Substitutions in an antibody Fv against a DinI family protein

The target is a DinI family protein from Enterobacterales, possibly one domain of it: MRVEIKIDRRNEKSLPSDGLEQIDRELKKRLNKKYHSTETSTRFATATDIVITGASKDASKVIRKMVEEMFEEADEWLVCEEIEIA

The starting Fv, numbered sequentially along each chain: VH: QVQLVQSGAEVKKPGASVKVSCKASGYNFTIHLIHWVRQAPGQGLEWMGWITFYDGDTNYTQMFQGRVTMTRDTSISTAYMEVSRLRSDDTAVYYCARNKFSFLGPSVMDVWGKGTTVTVSS VL: QSALTQPPSASGSPGQSVTISCTGTSSDVGLLDYVSWYQQHPGKAPKLMIYEVSKRPSGVPDRFSGSKSGNTASLTVSGLQAEDEADYYCSSYAGGANLVFGGGTKLTVL

Predicted starting complex, target first:
């Protein structure tokens, strides 16, 4: 199966410079816990979307919820390299 | 707990500048941005712009381009908003707010400071 | 063209439902799911009630609900209570990466 995350380009400045790589890495990590042979990509686009190919209708619903939950939990996995504050 | 603490009330004369502070605590502020929103007496909310903590990138509404400067000091987890060439119609409560991180992006303000009253009078 | 349009006022009796509208264009409301709703009591900071059209943050009662149809988003307050008397603002993206608020709606509980 393949899961592509499209991020609205308006949000580019709100993410760290490696933000897409971190999103792709976290998505792959979460998908591999439930599914085999997963491919992922993350890119900027004109609108935010999730494109799922090679998955059942039920799996697609689970994956969409997984992606939404992943972003709600961004404090747990998204990191900016240069700043630590005591 | 997640908290934004703003500086105290300010009284300024026309032509002066004001700088409001917003200290963040209780969360991973490095991945979040800070919105600035103002509200004139008896009026609605007006979005001014945002700043990112990690690199200080800004996005201002066109109305405030050229008069507003947003900065931050990461060592004390504090964002700043400065308005120059103050006019009487800049009298307002100025709020800082944290973005809520969500799939659709940073368009959501989930934690707000209590506001800083700025009065511009001659 | 102005930003998001809200009625200046709305009212209802305790226990009833009230709906506040937020009308924009296809580019800020119709085609996108960025609409948020904020409640503001007098002298207080705004509080997030609804985000992404219909999602409730933790701690917001389920009697607050959001929806949209065409270019109009709606906030519905069911089981109206006295503490719901406040100003309500919608927000969304407006052109580019800028945000915009609606003009606000004063909700009165009769």
């Amino acid at each position: 199966m393949r899961v592509e995350i499209k991020i609205d380009r308006r949000n580019e400045k709100s993410l760290p410079s490696d933000g897409l790589e971190q999103i792709d890495r976290e998505l792959k990590k979460r998908l591999n816990k439930k599914y085999h042979s997963t491919e992922t990509s993350t890119r900027f686009a004109t609108a935010t979307d999730i494109v799922i190919t090679g998955a059942s209708k039920d799996a697609s619903k689970v994956i969409r919820k997984m992606v939404e939950e992943m972003f709600e939990e961004a404090d747990e996995w998204l990191v900016c390299e240069e700043i630590e504050i005591a | 707990q997640v908290q934004l603490v703003q500086s105290g009330a300010e009284v300024k004369k026309p032509g002066a500048s004001v700088k409001v502070s917003c200290k963040a605590s209780g969360y991973n502020f490095t991945i979040h941005l800070i919105h600035w929103v103002r509200q004139a007496p008896g009026q609605g909310l007006e979005w001014m712009g945002w700043i990112t903590f990690y690199d200080g990138d800004t996005n201002y509404t066109q109305m405030f381009q050229g008069r507003v400067t947003m900065t931050r000091d990461t060592s004390i987890s504090t964002a700043y908003m400065e308005v120059s060439r103050l006019r009487s119609d800049d009298t307002a409560v100025y709020y800082c707010a944290r973005n809520k991180f969500s799939f659709l992006g940073p368009s959501v303000m989930d934690v707000w400071g209590k506001g800083t009253t700025v009065t511009v009078s001659s | 063209q102005s930003a998001l349009t809200q009625p200046p006022s709305a009212s209802g009796s305790p226990g009833q439902s009230v709906t506040i509208s937020c009308t924009g264009t296809s580019s800020d409301v119709g085609l996108l799911d960025y609409v948020s709703w904020y409640q503001q009591h007098p002298g207080k900071a705004p509080k997030l009630m609804i985000y992404e059209v219909s999602k409730r943050p933790s701690g917001v009662p389920d009697r607050f609900s959001g929806s949209k149809s065409g270019n109009t988003a709606s906030l519905t307050v069911s089981g109206l209570q006295a503490e719901d008397e406040a100003d309500y603002y919608c927000s969304s993206y407006a052109g580019g990466a800028n945000l915009v608020f609606g003009g606000g709606t004063k909700l009165t509980v009769l």

All structures here are modeled, and every effect on binding is a prediction drawn from them rather than a measurement.

1. Binding is evaluated for light-chain glycine 96 to arginine and alanine 97 to glycine, which together are predicted to hurt it badly. In the starting design, these CDR-L3 residues respectively graze and pack against target Arg10. The variant has no reliable pose, perhaps because it sets one positive charge beside another. The starting design remains the current lead.

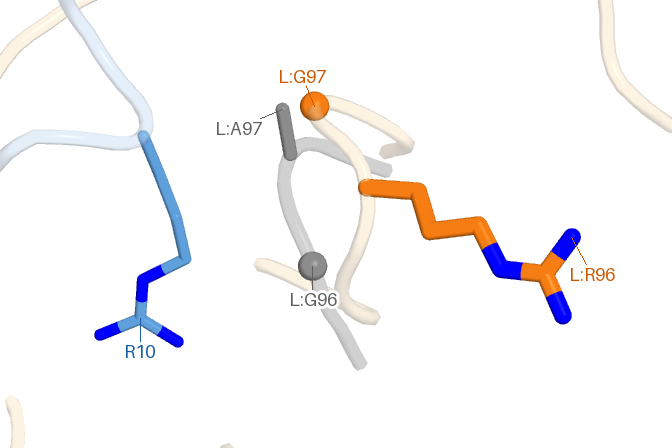
Light-chain glycine 96 to arginine and alanine 97 to glycine near target Arg10, with old side chains gray, new ones orange and target residues blue. Here and below, any dashes link polar atoms that lie close in one sampled model; some don't hold up in repeat predictions, and the text doesn't count them.

2. Swapping heavy-chain phenylalanine 101 to leucine and serine 102 to arginine, with light-chain tyrosine 93 to valine, leaves a weaker predicted binder. In CDR-H3, Arg102 gains salt bridges to target Glu68 and Glu72, while Leu101 trades target Leu15 and Leu78 for Phe71. Light-chain Val93 loses the tyrosine's packing on target Arg10 and hydrogen bond to Asn11. The new charge pairs apparently cannot cover the losses.

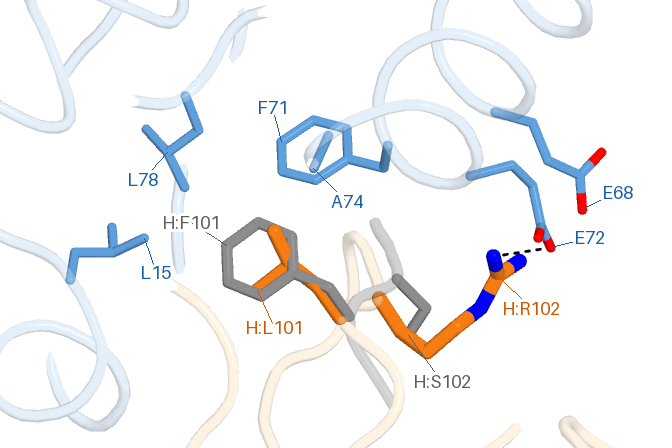
Heavy-chain phenylalanine 101 to leucine and serine 102 to arginine, with target Leu15, Glu68, Phe71, Glu72 and Leu78.

3. What heavy-chain phenylalanine 101 to isoleucine and light-chain glycine 96 to aspartate do, basically, is leave predicted binding about as it was. Heavy-chain Ile101 keeps target Ala74 but loses Leu15 and Leu78, and light-chain Asp96 only brushes target Arg10 despite its complementary charge. The contacts do not explain why these losses are tolerated. Neither substitution is kept.

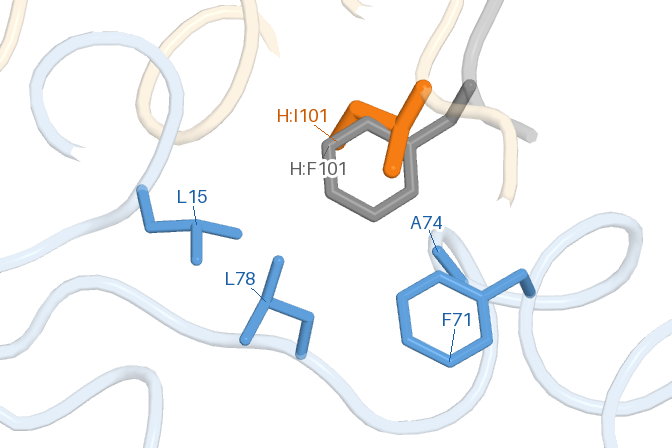
Heavy-chain phenylalanine 101 to isoleucine, with target Leu15, Ala74 and Leu78.

4. Heavy-chain isoleucine 31 to threonine, leucine 104 to isoleucine and glycine 105 to serine are evaluated together, and are predicted to hurt binding severely. In the current lead, Ile31 of CDR-H1 packs on target Ala74, Asp75, Leu78 and Cys80, while heavy-chain Leu104 packs on target Thr48 and hydrogen-bonds through its backbone to Asn11. No dependable pose emerges. A beta-branched residue followed by the loss of a glycine may restrict the CDR-H3 backbone.

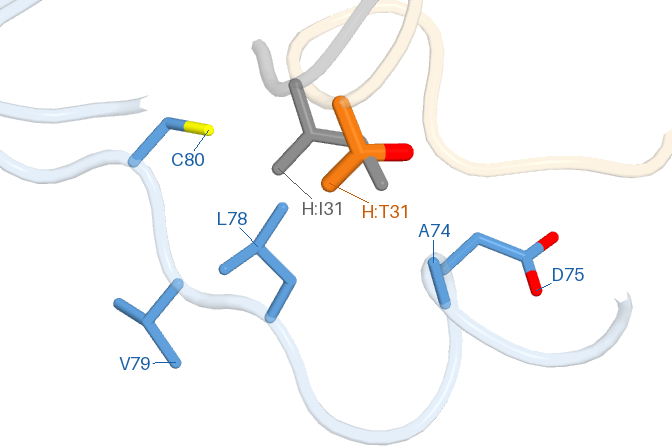
Heavy-chain isoleucine 31 to threonine, with target Ala74, Asp75, Leu78 and Cys80.

5. Changing heavy-chain lysine 100 to tyrosine and light-chain tyrosine 93 to aspartate is expected to leave a much weaker binder. Tyrosine cannot reproduce the lysine's salt bridge to target Glu72, and aspartate has no ring to lay against target Arg10. The model cannot place this variant with confidence, and either change could be responsible.

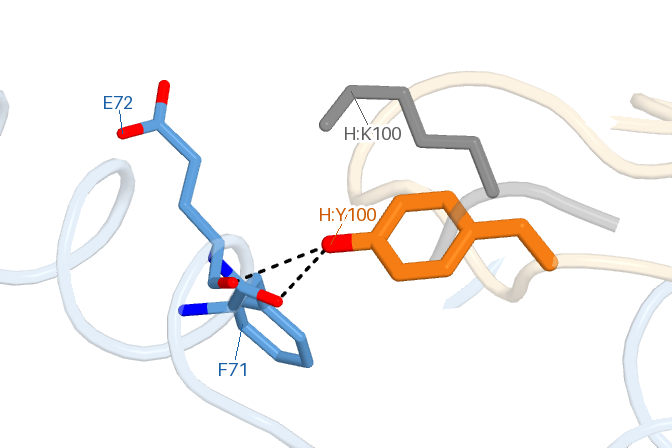
Heavy-chain lysine 100 to tyrosine, with target Phe71 and Glu72.

6. The effect of heavy-chain isoleucine 31 to valine and proline 106 to glutamine, with light-chain lysine 55 to leucine, is to reduce predicted binding. Heavy-chain Val31 now packs on target Pro16 and Leu78, and heavy-chain Gln106 only skims target Asn11 and Ser14, where the proline packed. Light-chain Leu55 forfeits the CDR-L2 salt bridge to target Glu68, and heavy-chain Lys100 loses its bridge to target Glu72. Leaving these acids without their lysines plausibly contributes.

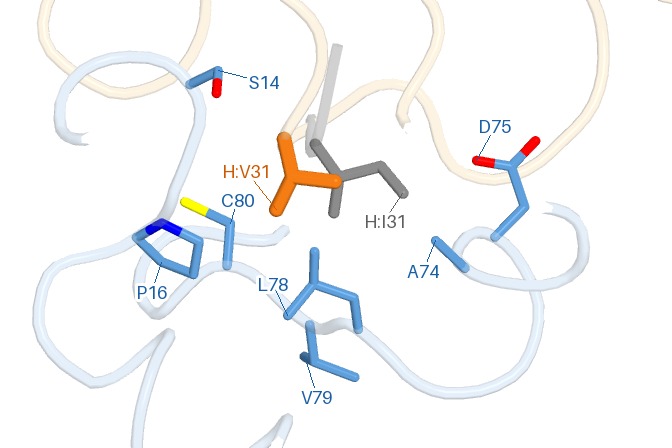
Heavy-chain isoleucine 31 to valine, with target Pro16, Ala74, Asp75, Leu78 and Cys80.

7. Binding is evaluated for heavy-chain isoleucine 31 to threonine and leucine 104 to glycine, with light-chain leucine 32 to isoleucine, which together are predicted to help it. All three sites actually lose contact: Thr31 just grazes target Cys80, Gly104 grazes target Thr48, and Ile32 leaves target Arg10. But the pose shifts, so heavy-chain Leu33 and Thr52 pack on target Lys13 and heavy-chain Asn99 hydrogen-bonds to target Ser14, although heavy-chain His32 and Thr58 lose hydrogen bonds. Glycine may let CDR-H3 settle differently, but no substitution is isolated. This becomes the current lead.

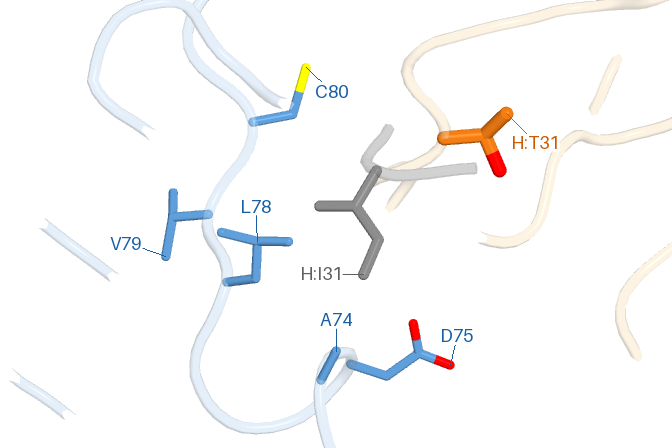
Heavy-chain isoleucine 31 to threonine, with target Asp75, Leu78 and Cys80.

8. Swapping heavy-chain phenylalanine 103 to tyrosine and serine 107 to leucine leaves a far weaker predicted binder. In the current lead, Phe103 sits among target Ile5, Ile7, Thr48, Ile50, Val67 and Phe71, and heavy-chain Ser107 hydrogen-bonds to target Ser14. The variant finds no convincing pose. It probably suffers from putting a hydroxyl into a greasy pocket, removing one from a polar contact, or both.

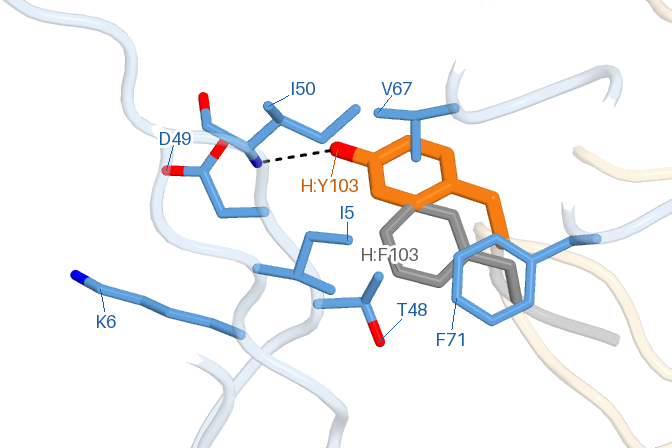
Heavy-chain phenylalanine 103 to tyrosine, with target Ile5, Thr48, Ile50, Val67 and Phe71.

9. What heavy-chain proline 106 to histidine and light-chain tyrosine 93 to aspartate do is sharply reduce predicted binding. The proline barely reaches target Asn11 in the current lead, but may shape CDR-H3. The tyrosine still packs on target Arg10 and hydrogen-bonds to Asn11. As in variant 5, no trustworthy pose results, which casts suspicion on the shared aspartate.

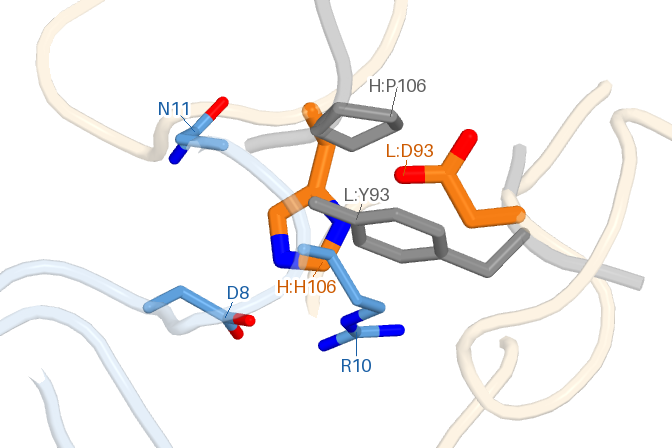
Heavy-chain proline 106 to histidine and light-chain tyrosine 93 to aspartate, with target Asp8, Arg10 and Asn11.

10. Heavy-chain tyrosine 54 to histidine and asparagine 99 to lysine, evaluated with light-chain tyrosine 93 to tryptophan, are predicted to hurt binding. In CDR-H2, His54 packs on target Ile83 instead of Cys80, Glu81 and Glu82. Heavy-chain Lys99 and light-chain Trp93 pack on target Ser14 and Asn11 respectively, but lose the hydrogen bonds to them, and Trp93 stays against target Arg10. Packing alone seems a poor replacement along this polar helix.

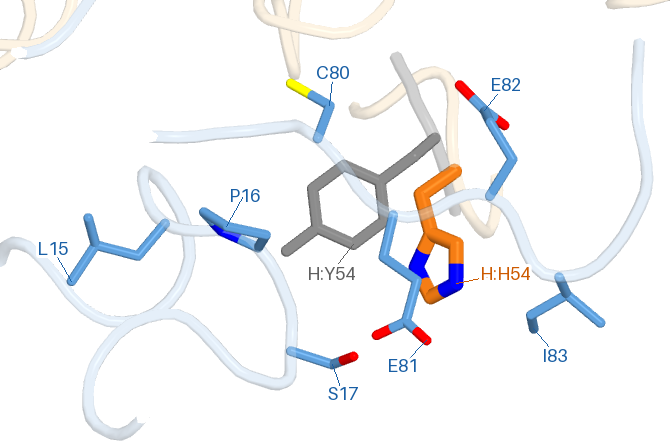
Heavy-chain tyrosine 54 to histidine, with target Cys80, Glu81, Glu82 and Ile83.

11. Changing heavy-chain glycine 56 to alanine and serine 107 to tyrosine is expected to leave a weaker binder. Position 56 makes no lasting contact either way. Tyr107 merely brushes target Ser14, where the serine made a hydrogen bond, and heavy-chain Gly105 loses its backbone hydrogen bond to target Asn11. Heavy-chain Pro106 gains some packing, but the bulky ring probably unsettles the loop.

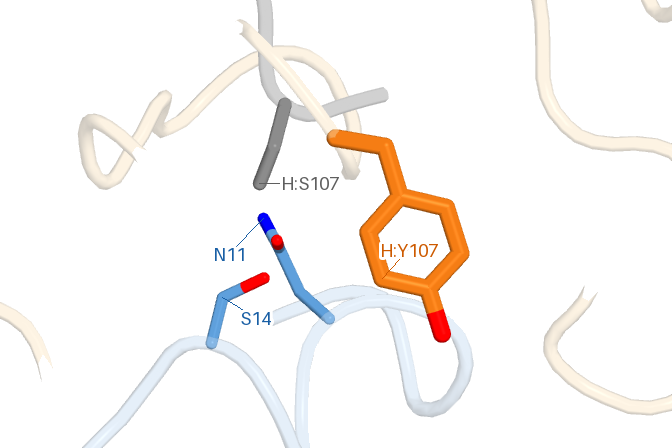
Heavy-chain serine 107 to tyrosine, with target Asn11 and Ser14.

12. Basically, heavy-chain phenylalanine 103 to isoleucine and serine 107 to glycine reduce predicted binding. Ile103 keeps the backbone hydrogen bond to target Thr48 and packing on Thr48 and Phe71, but loses Ile5, Ile7, Ile50 and Val67. Heavy-chain Gly107 lets go of target Ser14. Either loss could matter, since nothing is gained in exchange.

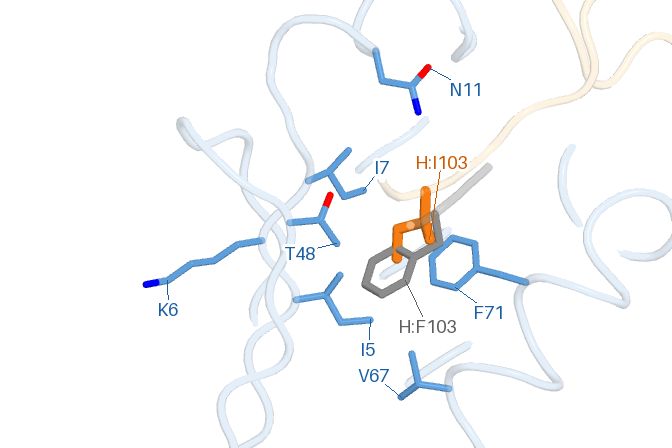
Heavy-chain phenylalanine 103 to isoleucine, with target Ile5, Ile7, Thr48, Val67 and Phe71.

13. Binding is evaluated for heavy-chain phenylalanine 101 to tryptophan and phenylalanine 103 to leucine, which together are predicted to help it. Trp101 keeps target Ser14 and Leu15, and exchanges Ile7, Asn11 and Phe71 for Ala74 and Leu78. Heavy-chain Leu103 retains only target Thr48, Ile50 and Phe71. The pose shifts again, bringing heavy-chain Trp50 onto target Ser14 and heavy-chain Tyr54 onto target Leu15, while heavy-chain Asp57 goes from a salt bridge with target Lys13 to packing on it. Enlarging one hydrophobic residue while shrinking its neighbor may improve the fit. This is now the current lead.

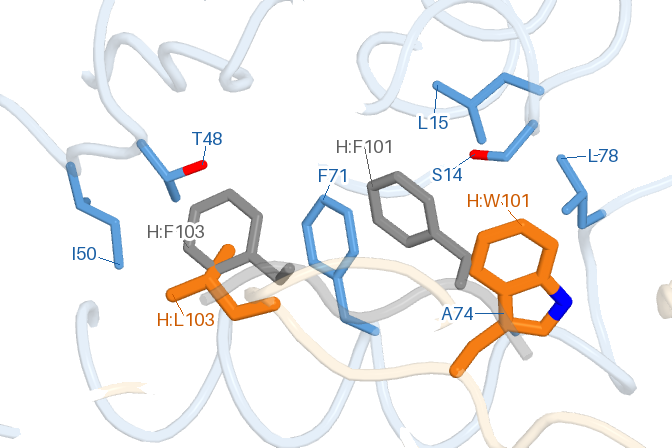
Heavy-chain phenylalanine 101 to tryptophan and phenylalanine 103 to leucine, with target Leu15, Thr48, Ile50, Phe71, Ala74 and Leu78.

14. Swapping heavy-chain leucine 33 to isoleucine, with light-chain tyrosine 93 to histidine and glycine 95 to arginine, leaves a much weaker predicted binder. Heavy-chain Ile33 packs on target Ser14, which the leucine only grazed. However, light-chain His93 loses the packing on target Arg10 and hydrogen bond to Asn11, and light-chain Gly96 loses its backbone hydrogen bond to target Arg10. Light-chain Arg95 finds no partner. The loosened grip of CDR-L3 is the likeliest cause.

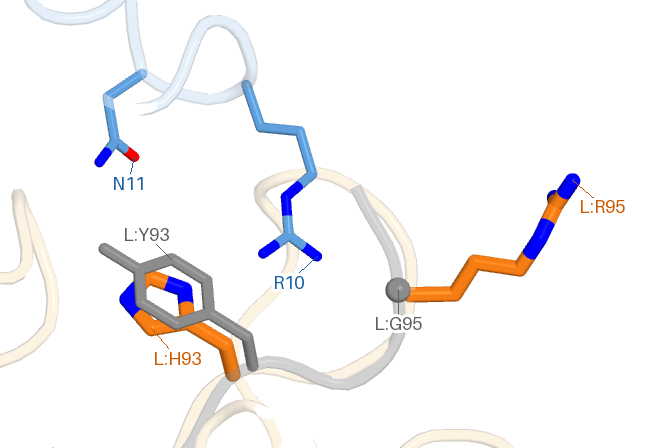
Light-chain tyrosine 93 to histidine and glycine 95 to arginine, with target Arg10 and Asn11.

15. What heavy-chain leucine 33 to glutamine, glycine 104 to leucine and proline 106 to arginine do is greatly reduce predicted binding. Gln33 gains a hydrogen bond to target Ser14, Arg106 gains one to that residue's backbone, and Leu104 adds packing on target Thr48. Meanwhile heavy-chain Trp50, Tyr54 and Asp57 lose their packing on target Ser14, Leu15 and Lys13. The bulkier side chains may displace CDR-H2, though the contacts hardly explain so large a drop.

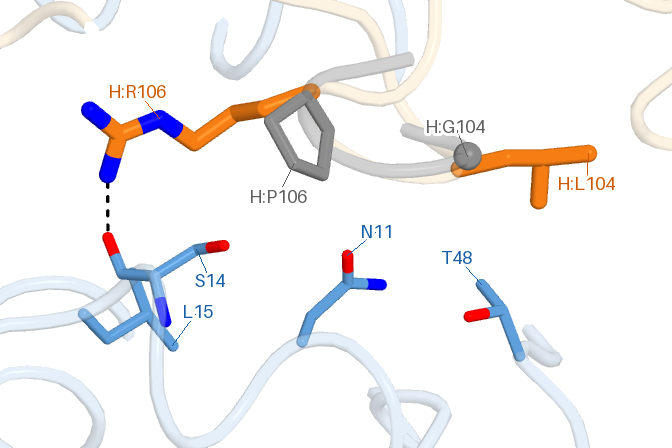
Heavy-chain glycine 104 to leucine and proline 106 to arginine, with target Asn11, Ser14 and Thr48.

The best design is variant 13, which carries forward the substitutions of variant 7: VH: QVQLVQSGAEVKKPGASVKVSCKASGYNFTTHLIHWVRQAPGQGLEWMGWITFYDGDTNYTQMFQGRVTMTRDTSISTAYMEVSRLRSDDTAVYYCARNKWSLGGPSVMDVWGKGTTVTVSS VL: QSALTQPPSASGSPGQSVTISCTGTSSDVGLIDYVSWYQQHPGKAPKLMIYEVSKRPSGVPDRFSGSKSGNTASLTVSGLQAEDEADYYCSSYAGGANLVFGGGTKLTVL

It has heavy-chain Thr31, Trp101, Leu103 and Gly104, and light-chain Ile32. Its predicted binding is far better than that of the starting design, with moderate confidence in the modeled interface.

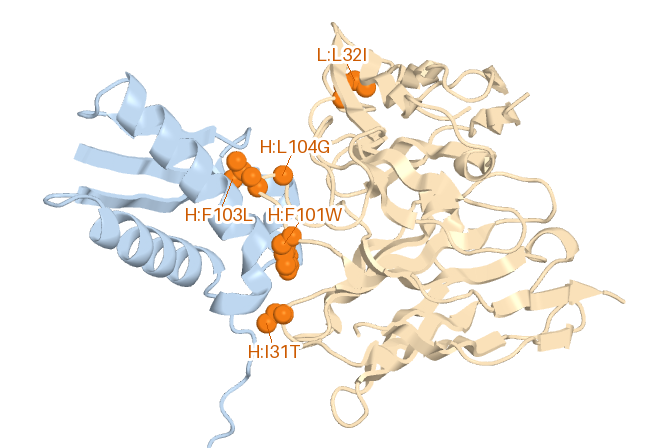
The final complex, with the target pale blue, the binder pale orange and side chains that differ from the start as orange spheres.

Because substitutions always come in groups, what the predictions favor at each position is an inference. They favor hydrophobic side chains in CDR-H3: tryptophan at heavy-chain 101 against target Leu15, Ala74 and Leu78, paired with leucine at heavy-chain 103 against target Thr48, Ile50 and Phe71. Glycine at heavy-chain 104 suits the loop, with its backbone hydrogen-bonding to target Asn11.

Along the target helix bearing Arg10 to Ser14, they favor light-chain Tyr93, which both packs and hydrogen-bonds, and compact residues at heavy-chain Pro106 and Ser107. Every variant replacing one of these three is predicted to bind less well. Heavy-chain Trp50 and Tyr54 add aromatic packing from target Lys13 to Pro16, while target Glu68 and Glu72 are met by the positive charge of light-chain Lys55, with light-chain Tyr51 hydrogen-bonding to the latter acid.

The predictions argue against arginine in CDR-L3 near target Arg10, a hydroxyl at heavy-chain 103, and bulk at heavy-chain 104 to 107. New salt bridges or hydrogen bonds do not appear to pay when they come at the expense of this arrangement.